Client: The target is Primosomal replication protein N: MGTNRLSLSGVVKERSALRYTPVGLPALDLVIEHQSVVQEEGVPRKVTMDCKSVCIGTLAAQAQQLAMDEPVDFQGFLAPARNGRGLVFHITLIQRANPAVPD

The starting nanobody is: QLQLVESGGGLVQAGGSLRLSCTASGSTYYMGWFRQGPGKEREFVASIRTSDGTTYYADSVKGRFTISRDNAKNTLYLQMNSLKSEDTAVYYCAATDDDDPLFGKFHWGKGTRVTVSS

This is the structural model for those sequences.
């Protein structure tokens, strides 16, 4: 059994209307805009991407309250899109990006 | 292809009751009711997991509506009691043909209109 965990920072670029799952949980579809610089073989690489995402349950209400320019740290897992085209980031945790103020 | 046929809608006075029915043409894993009021988005009302009968309700209908299912007839029911004007909507039967509780593909009926007069 493998690990499937993703941590991704970004801002909400697109947000759907609230919908409901077969068991009545609220769900919210998002597009997260991500930018970073990562090291690959000692070489810095800029990464810019839009990430299709979903929040389900009580987290959907939290995601609905995010401002479009608000930097956010997301955690969750990746799974195939139901339409067979690409991956969807299933968000399981939303944390505000660290403020400049010390904890 | 899974087909859903609703019946039982109509006009009723506030405080009254109605029973909606929905017959499915094939295997289902979740069955439920959604509704769409005038100028509103379609919203969840209630659902039932067919494997064990577990029920789920929107807060706005708890204690007033009861979802149930007759396995032998593959028929879903919604007993609506203590109806209010805000319950006025087109009610849609919905069902999934897979067991995914979060992303199962909904099949939809054509809807049955419920009007609650004050």

Consultant: Every structure and outcome here is a computational prediction, not a laboratory measurement.

Client: Numbering straight along each chain, what does G104K do in the nanobody?

Consultant: It is computed to be neutral, so the parent sequence stays. G104 only grazes the target's P22 and R82, and the mutant has no reliable pose to show where lysine goes.

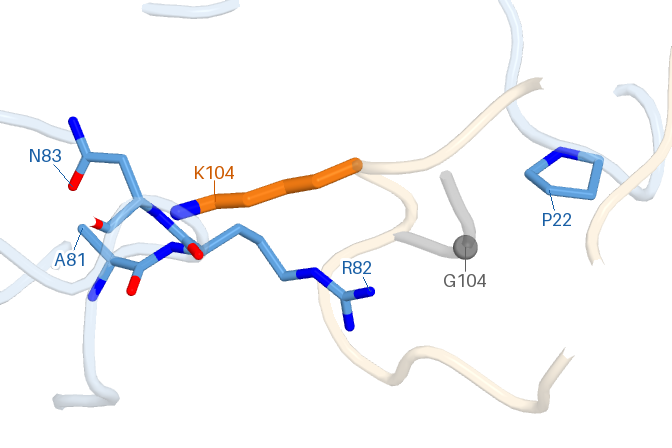
G104K laid onto the parent pose near target P22 and R82, with the old residue gray, the new one orange and the target's residues blue. Dashes in these pictures mark polar contacts in a single prediction; some don't hold up in repeat predictions, and the text doesn't count them.

Client: What about D98E with P101R?

Consultant: The pair is computed to be unfavorable and is dropped. In the parent sequence, D98 forms a salt bridge with target R82, while P101 skims target T21, P22 and V23. The mutant cannot be placed confidently, so contacts don't explain the decline.

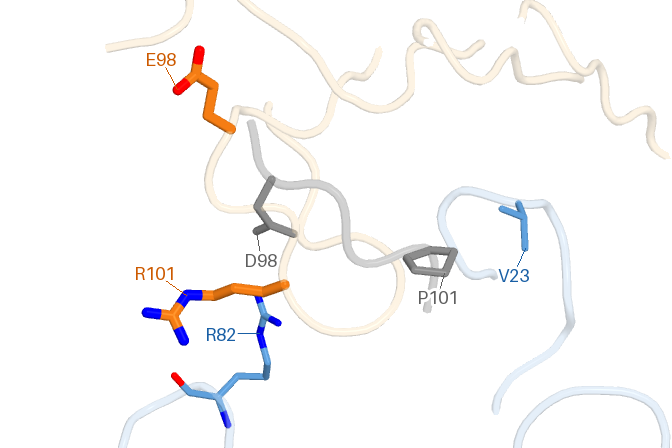
D98E and P101R laid onto the parent pose beside target V23 and R82.

Client: And Y56L with D98Y?

Consultant: This mutant is also computed to be unfavorable. It removes the ring resting on target V23 and the charge paired with target R82. Either loss could matter, but its pose is uncertain.

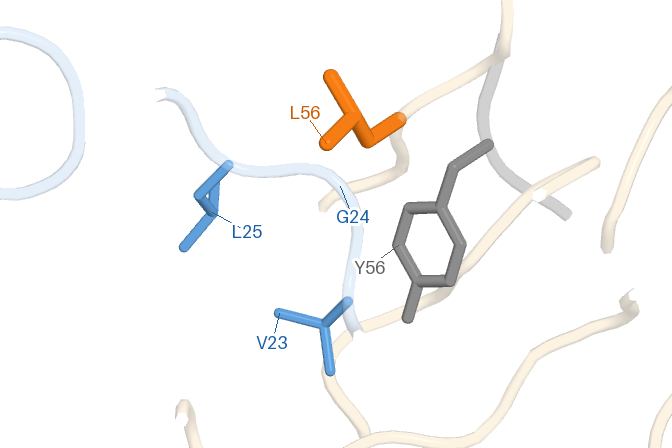
Y56L beside target V23, G24 and L25.

Client: How does L102W fare?

Consultant: The computed effect is neutral, and leucine stays. L102 makes a hydrophobic contact with target I56; without a dependable pose, it is unclear whether tryptophan does too.

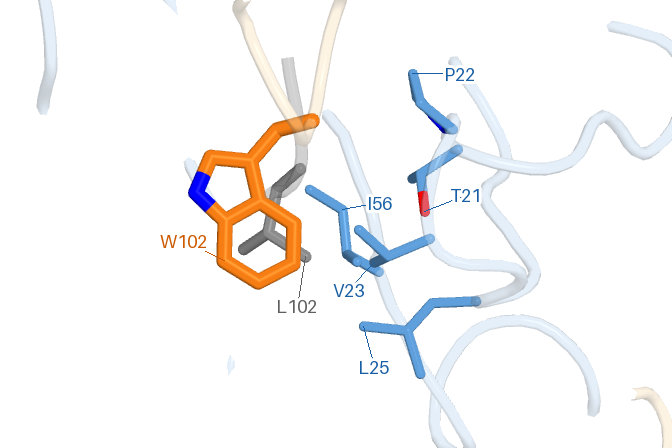
L102W with target T21, P22, V23, L25 and I56.

Client: What happens with F103E?

Consultant: It is computed to be favorable and enters the parent sequence. F103 lies against target V54, I56, R82 and H90, and its backbone hydrogen-bonds to R82. Glutamate keeps only the packing against R82. An acid may suit that arginine's surroundings, though the contacts alone don't explain the gain.

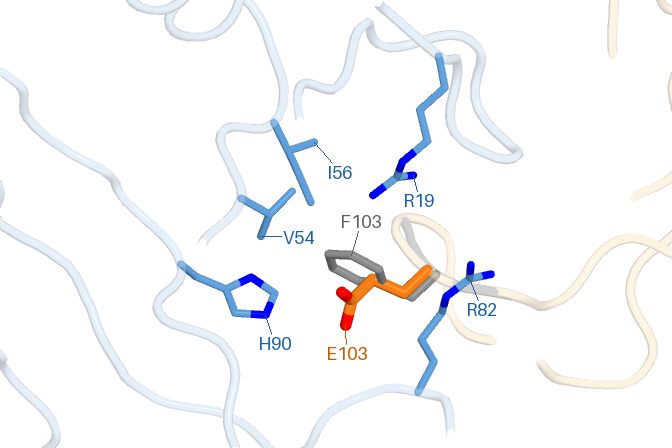
F103E among target R19, V54, I56, R82 and H90.

Client: What about Y56W together with F106W?

Consultant: That combination is computed to be favorable, and both are kept. W56 still rests on target V23, although binder F44 loses its contact there. W106 retains the packing against target T21 and P22 and adds a hydrogen bond to the backbone of target Y20. Tryptophan offers a ring NH that phenylalanine lacks, which may help, but neither substitution is tested alone.

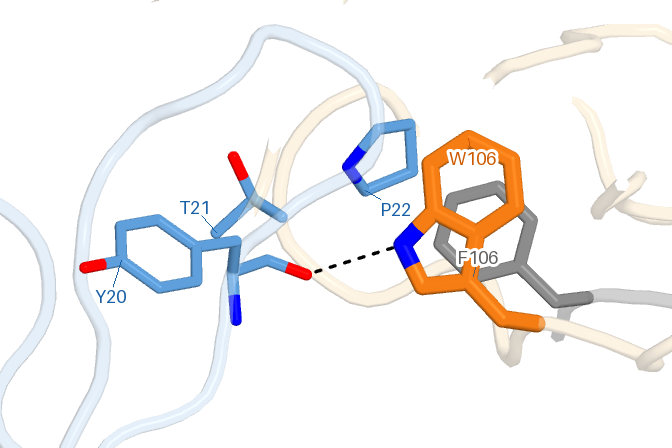
F106W beside target Y20, T21 and P22.

Client: And K105R?

Consultant: Computed to be favorable, it joins the parent sequence. Lysine has no stable target partner, whereas arginine forms a salt bridge with target D29 and lies against target R19. Flat guanidinium groups can stack despite their like charges, and the nearby acid plausibly offsets the repulsion.

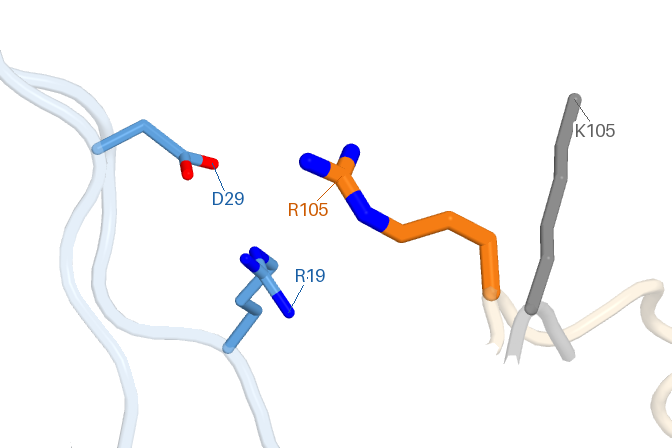
K105R with target R19 and D29.

Client: How do T50W and L102V do?

Consultant: Together they are computed to be favorable, and both carry forward. Position 50 makes no lasting target contact before or after. V102 keeps leucine's contact with target I56, adds V54 and H90, and hydrogen-bonds through its backbone to target R19.

Nearby, binder D97 takes over from D98 and D100 in bridging to target R82, and binder E103 pairs with target R19. The smaller valine may let the loop settle differently, but a contribution from W50 cannot be excluded.

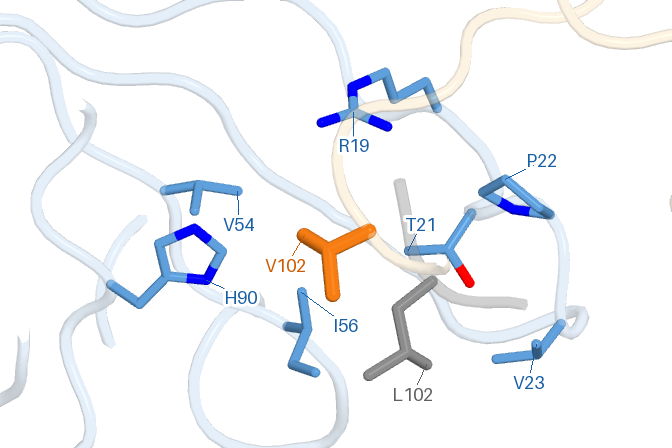
L102V with target residues including R19, V54, I56 and H90.

Client: What about Y30S with P101Y?

Consultant: The pair is computed to be unfavorable and is set aside. Serine hardly reaches target P22, which Y30 covers. Y101 meets target V23 more fully than proline does, and binder W106 gains packing against target Y20. Losing the ring at 30 may outweigh these gains, or the loop may need proline's rigidity.

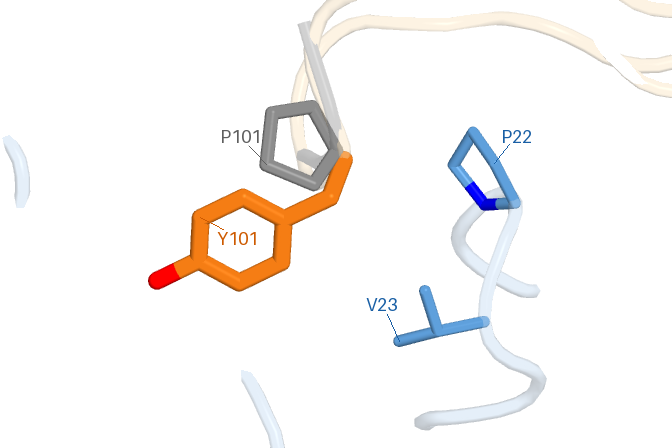
P101Y beside target P22 and V23.

Client: And S47F with W56L?

Consultant: This mutant is computed to be strongly unfavorable. In the parent sequence, S47 hydrogen-bonds to the backbone of target P22, and W56 leans on target V23. Phenylalanine is bulky and has no hydroxyl, while leucine offers less surface than tryptophan. Both are possible causes, but no trustworthy pose emerges.

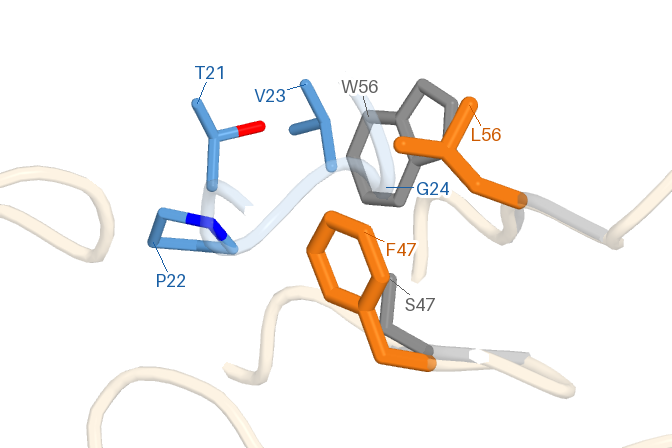
S47F and W56L laid onto the parent pose near target T21 through G24.

Client: What does R105Q do?

Consultant: On its own, it is computed to be strongly unfavorable. Glutamine still touches target R82 but loses arginine's salt bridge to target D29 and its contact with R19. The bridge from binder E103 to target R19 also disappears, suggesting that R105 supports a network of alternating charges.

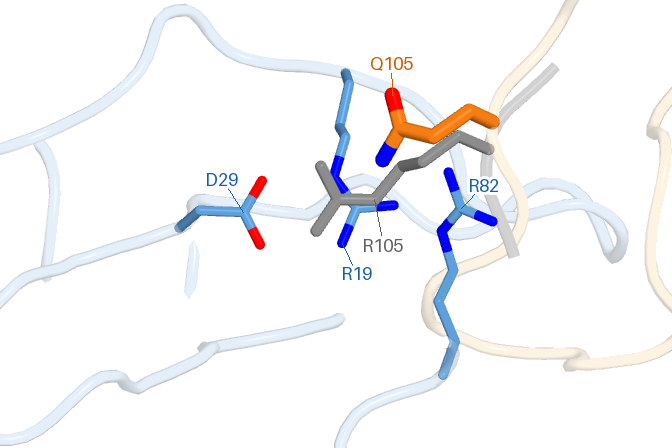
R105Q with target R19, D29 and R82.

Client: How about W56Y with E103D?

Consultant: The computed result is unfavorable. Tyrosine preserves the contact with target V23. D103 gains a backbone hydrogen bond to target R82 but loses glutamate's contacts with target R19 and V88, while binder V102 leaves target V54 and H90. Aspartate may be too short to bridge to R19, although the change at 56 could also contribute.

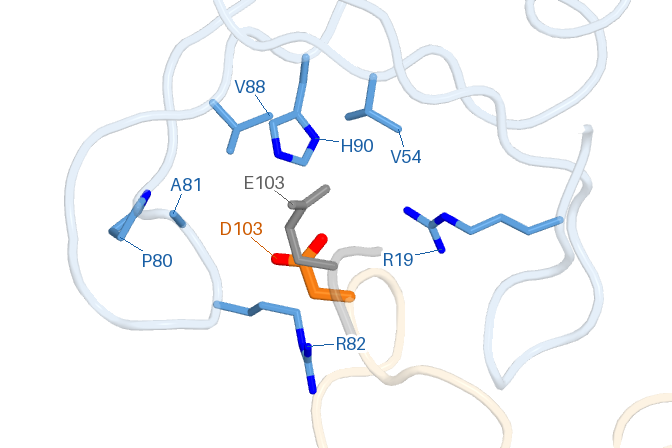
E103D with target residues including R19, R82 and V88.

Client: And D97G with R105L?

Consultant: They are computed to be strongly unfavorable. The salt bridges from D97 to target R82 and from R105 to target D29 vanish, as does that from binder E103 to target R19. Leucine touches R82 and binder D98 pairs with it, apparently without compensating. The resemblance to R105Q implicates the lost arginine, leaving glycine's share unknown.

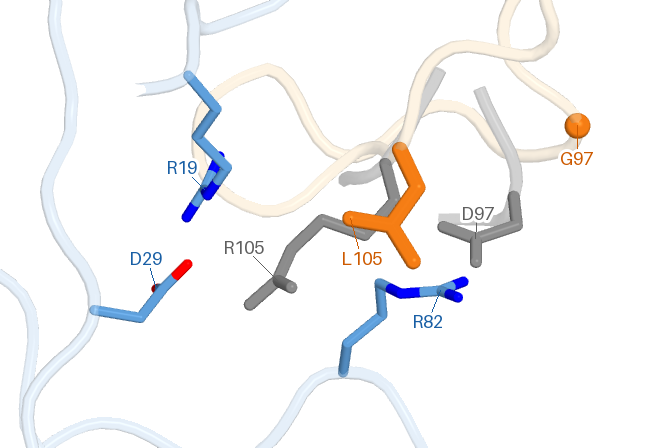
D97G and R105L with target R19, D29 and R82.

Client: What comes of Y30A with P101T?

Consultant: That mutant is computed to be strongly unfavorable. It removes the ring against target P22 and a proline that only brushes the target, and its pose is unresolved. As with the earlier pair at these positions, lost packing and altered loop shape cannot be separated.

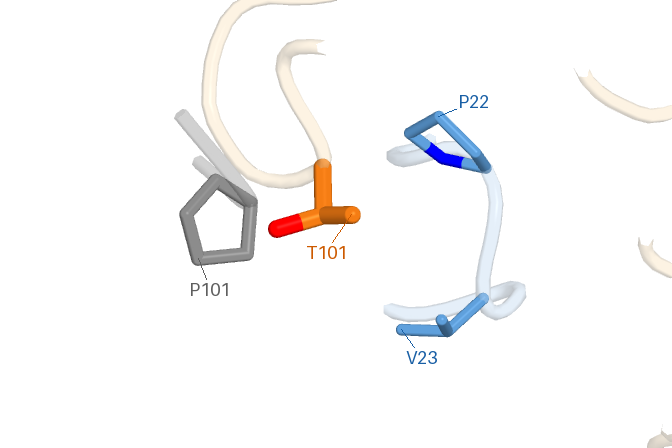
P101T near target P22 and V23.

Client: What about D98E alone?

Consultant: It is computed to be unfavorable. D98 now sits against target R82 and hydrogen-bonds to the backbone of target N83. Glutamate keeps the R82 contact and adds a salt bridge, but loses the hydrogen bond. The shorter acid may simply fit this target loop better.

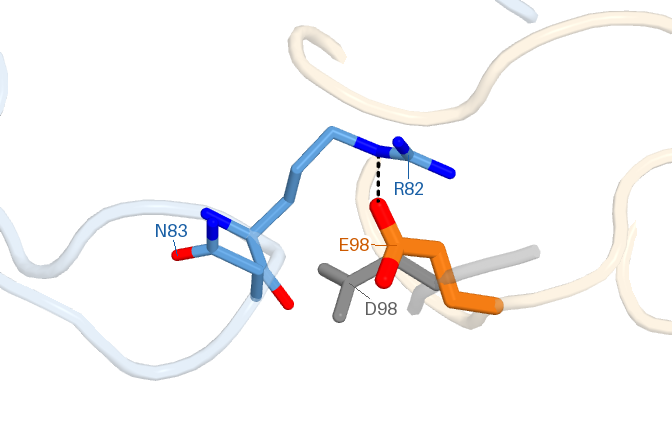
D98E beside target R82 and N83.

Client: And S47T with E103Y?

Consultant: Together, these substitutions are computed to be strongly unfavorable. Threonine keeps serine's hydrogen bond to target P22 and adds contact with V23. Y103 touches target R82 but loses the R19 salt bridge and the V88 contact, and binder V102, R105 and W106 lose contacts too. The missing charge is a plausible cause, though threonine's extra bulk could also matter.

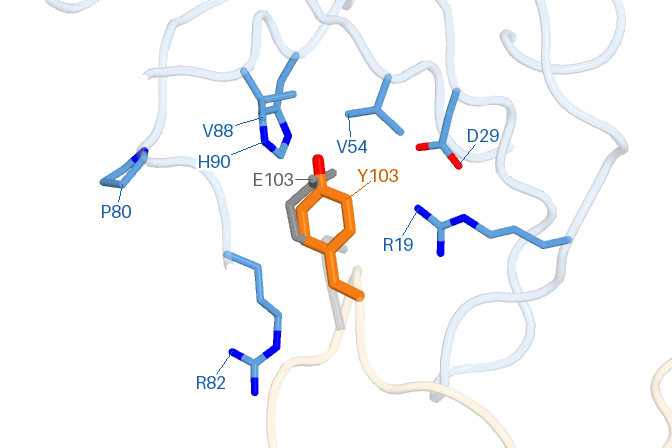
E103Y with target residues including R19, D29, R82 and V88.

Client: Which design is best overall?

Consultant: The one carrying T50W, Y56W, L102V, F103E, K105R and F106W. It is computed to be far more favorable than the start, with a confidently predicted interface: QLQLVESGGGLVQAGGSLRLSCTASGSTYYMGWFRQGPGKEREFVASIRWSDGTTWYADSVKGRFTISRDNAKNTLYLQMNSLKSEDTAVYYCAATDDDDPVEGRWHWGKGTRVTVSS

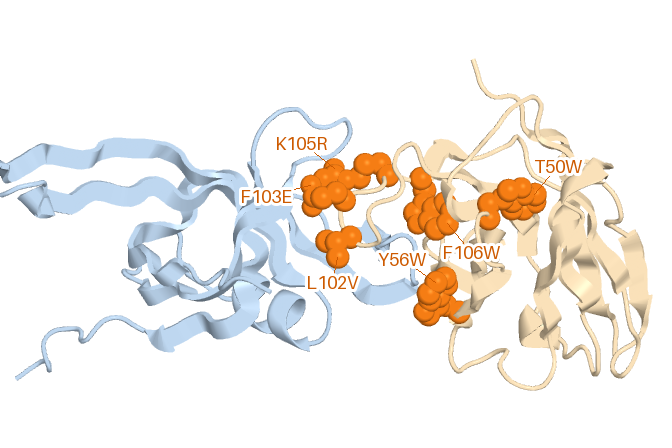
The final complex, with the target pale blue, the binder pale orange and side chains that differ from the start as orange spheres.

Client: So what does this target want from a binder?

Consultant: Around the target's Y20 to G24 stretch, the predictions favor aromatic packing and hydrogen bonds to the backbone. Binder Y30, F34, F44, W56 and W106 supply the rings, while W106 and the small S47 supply the hydrogen bonds. A compact hydrophobic residue, V102, fits against target V54, I56 and H90. Much of this rests on modelled contacts and paired substitutions, and W50 has no evident interface role.

Single substitutions give clearer support to the charged positions: arginine at binder 105 for target D29, glutamate at 103 near target R19 and R82, and aspartate at 98 for the backbone of target N83. Binder D97 completes the modelled network by pairing with R82.

The predictions favor avoiding uncharged replacements at 105 and a longer acid at 98. More tentatively, they argue against aspartate or tyrosine at 103, small residues at 30, leucine at 56, added bulk at 47 and replacing P101.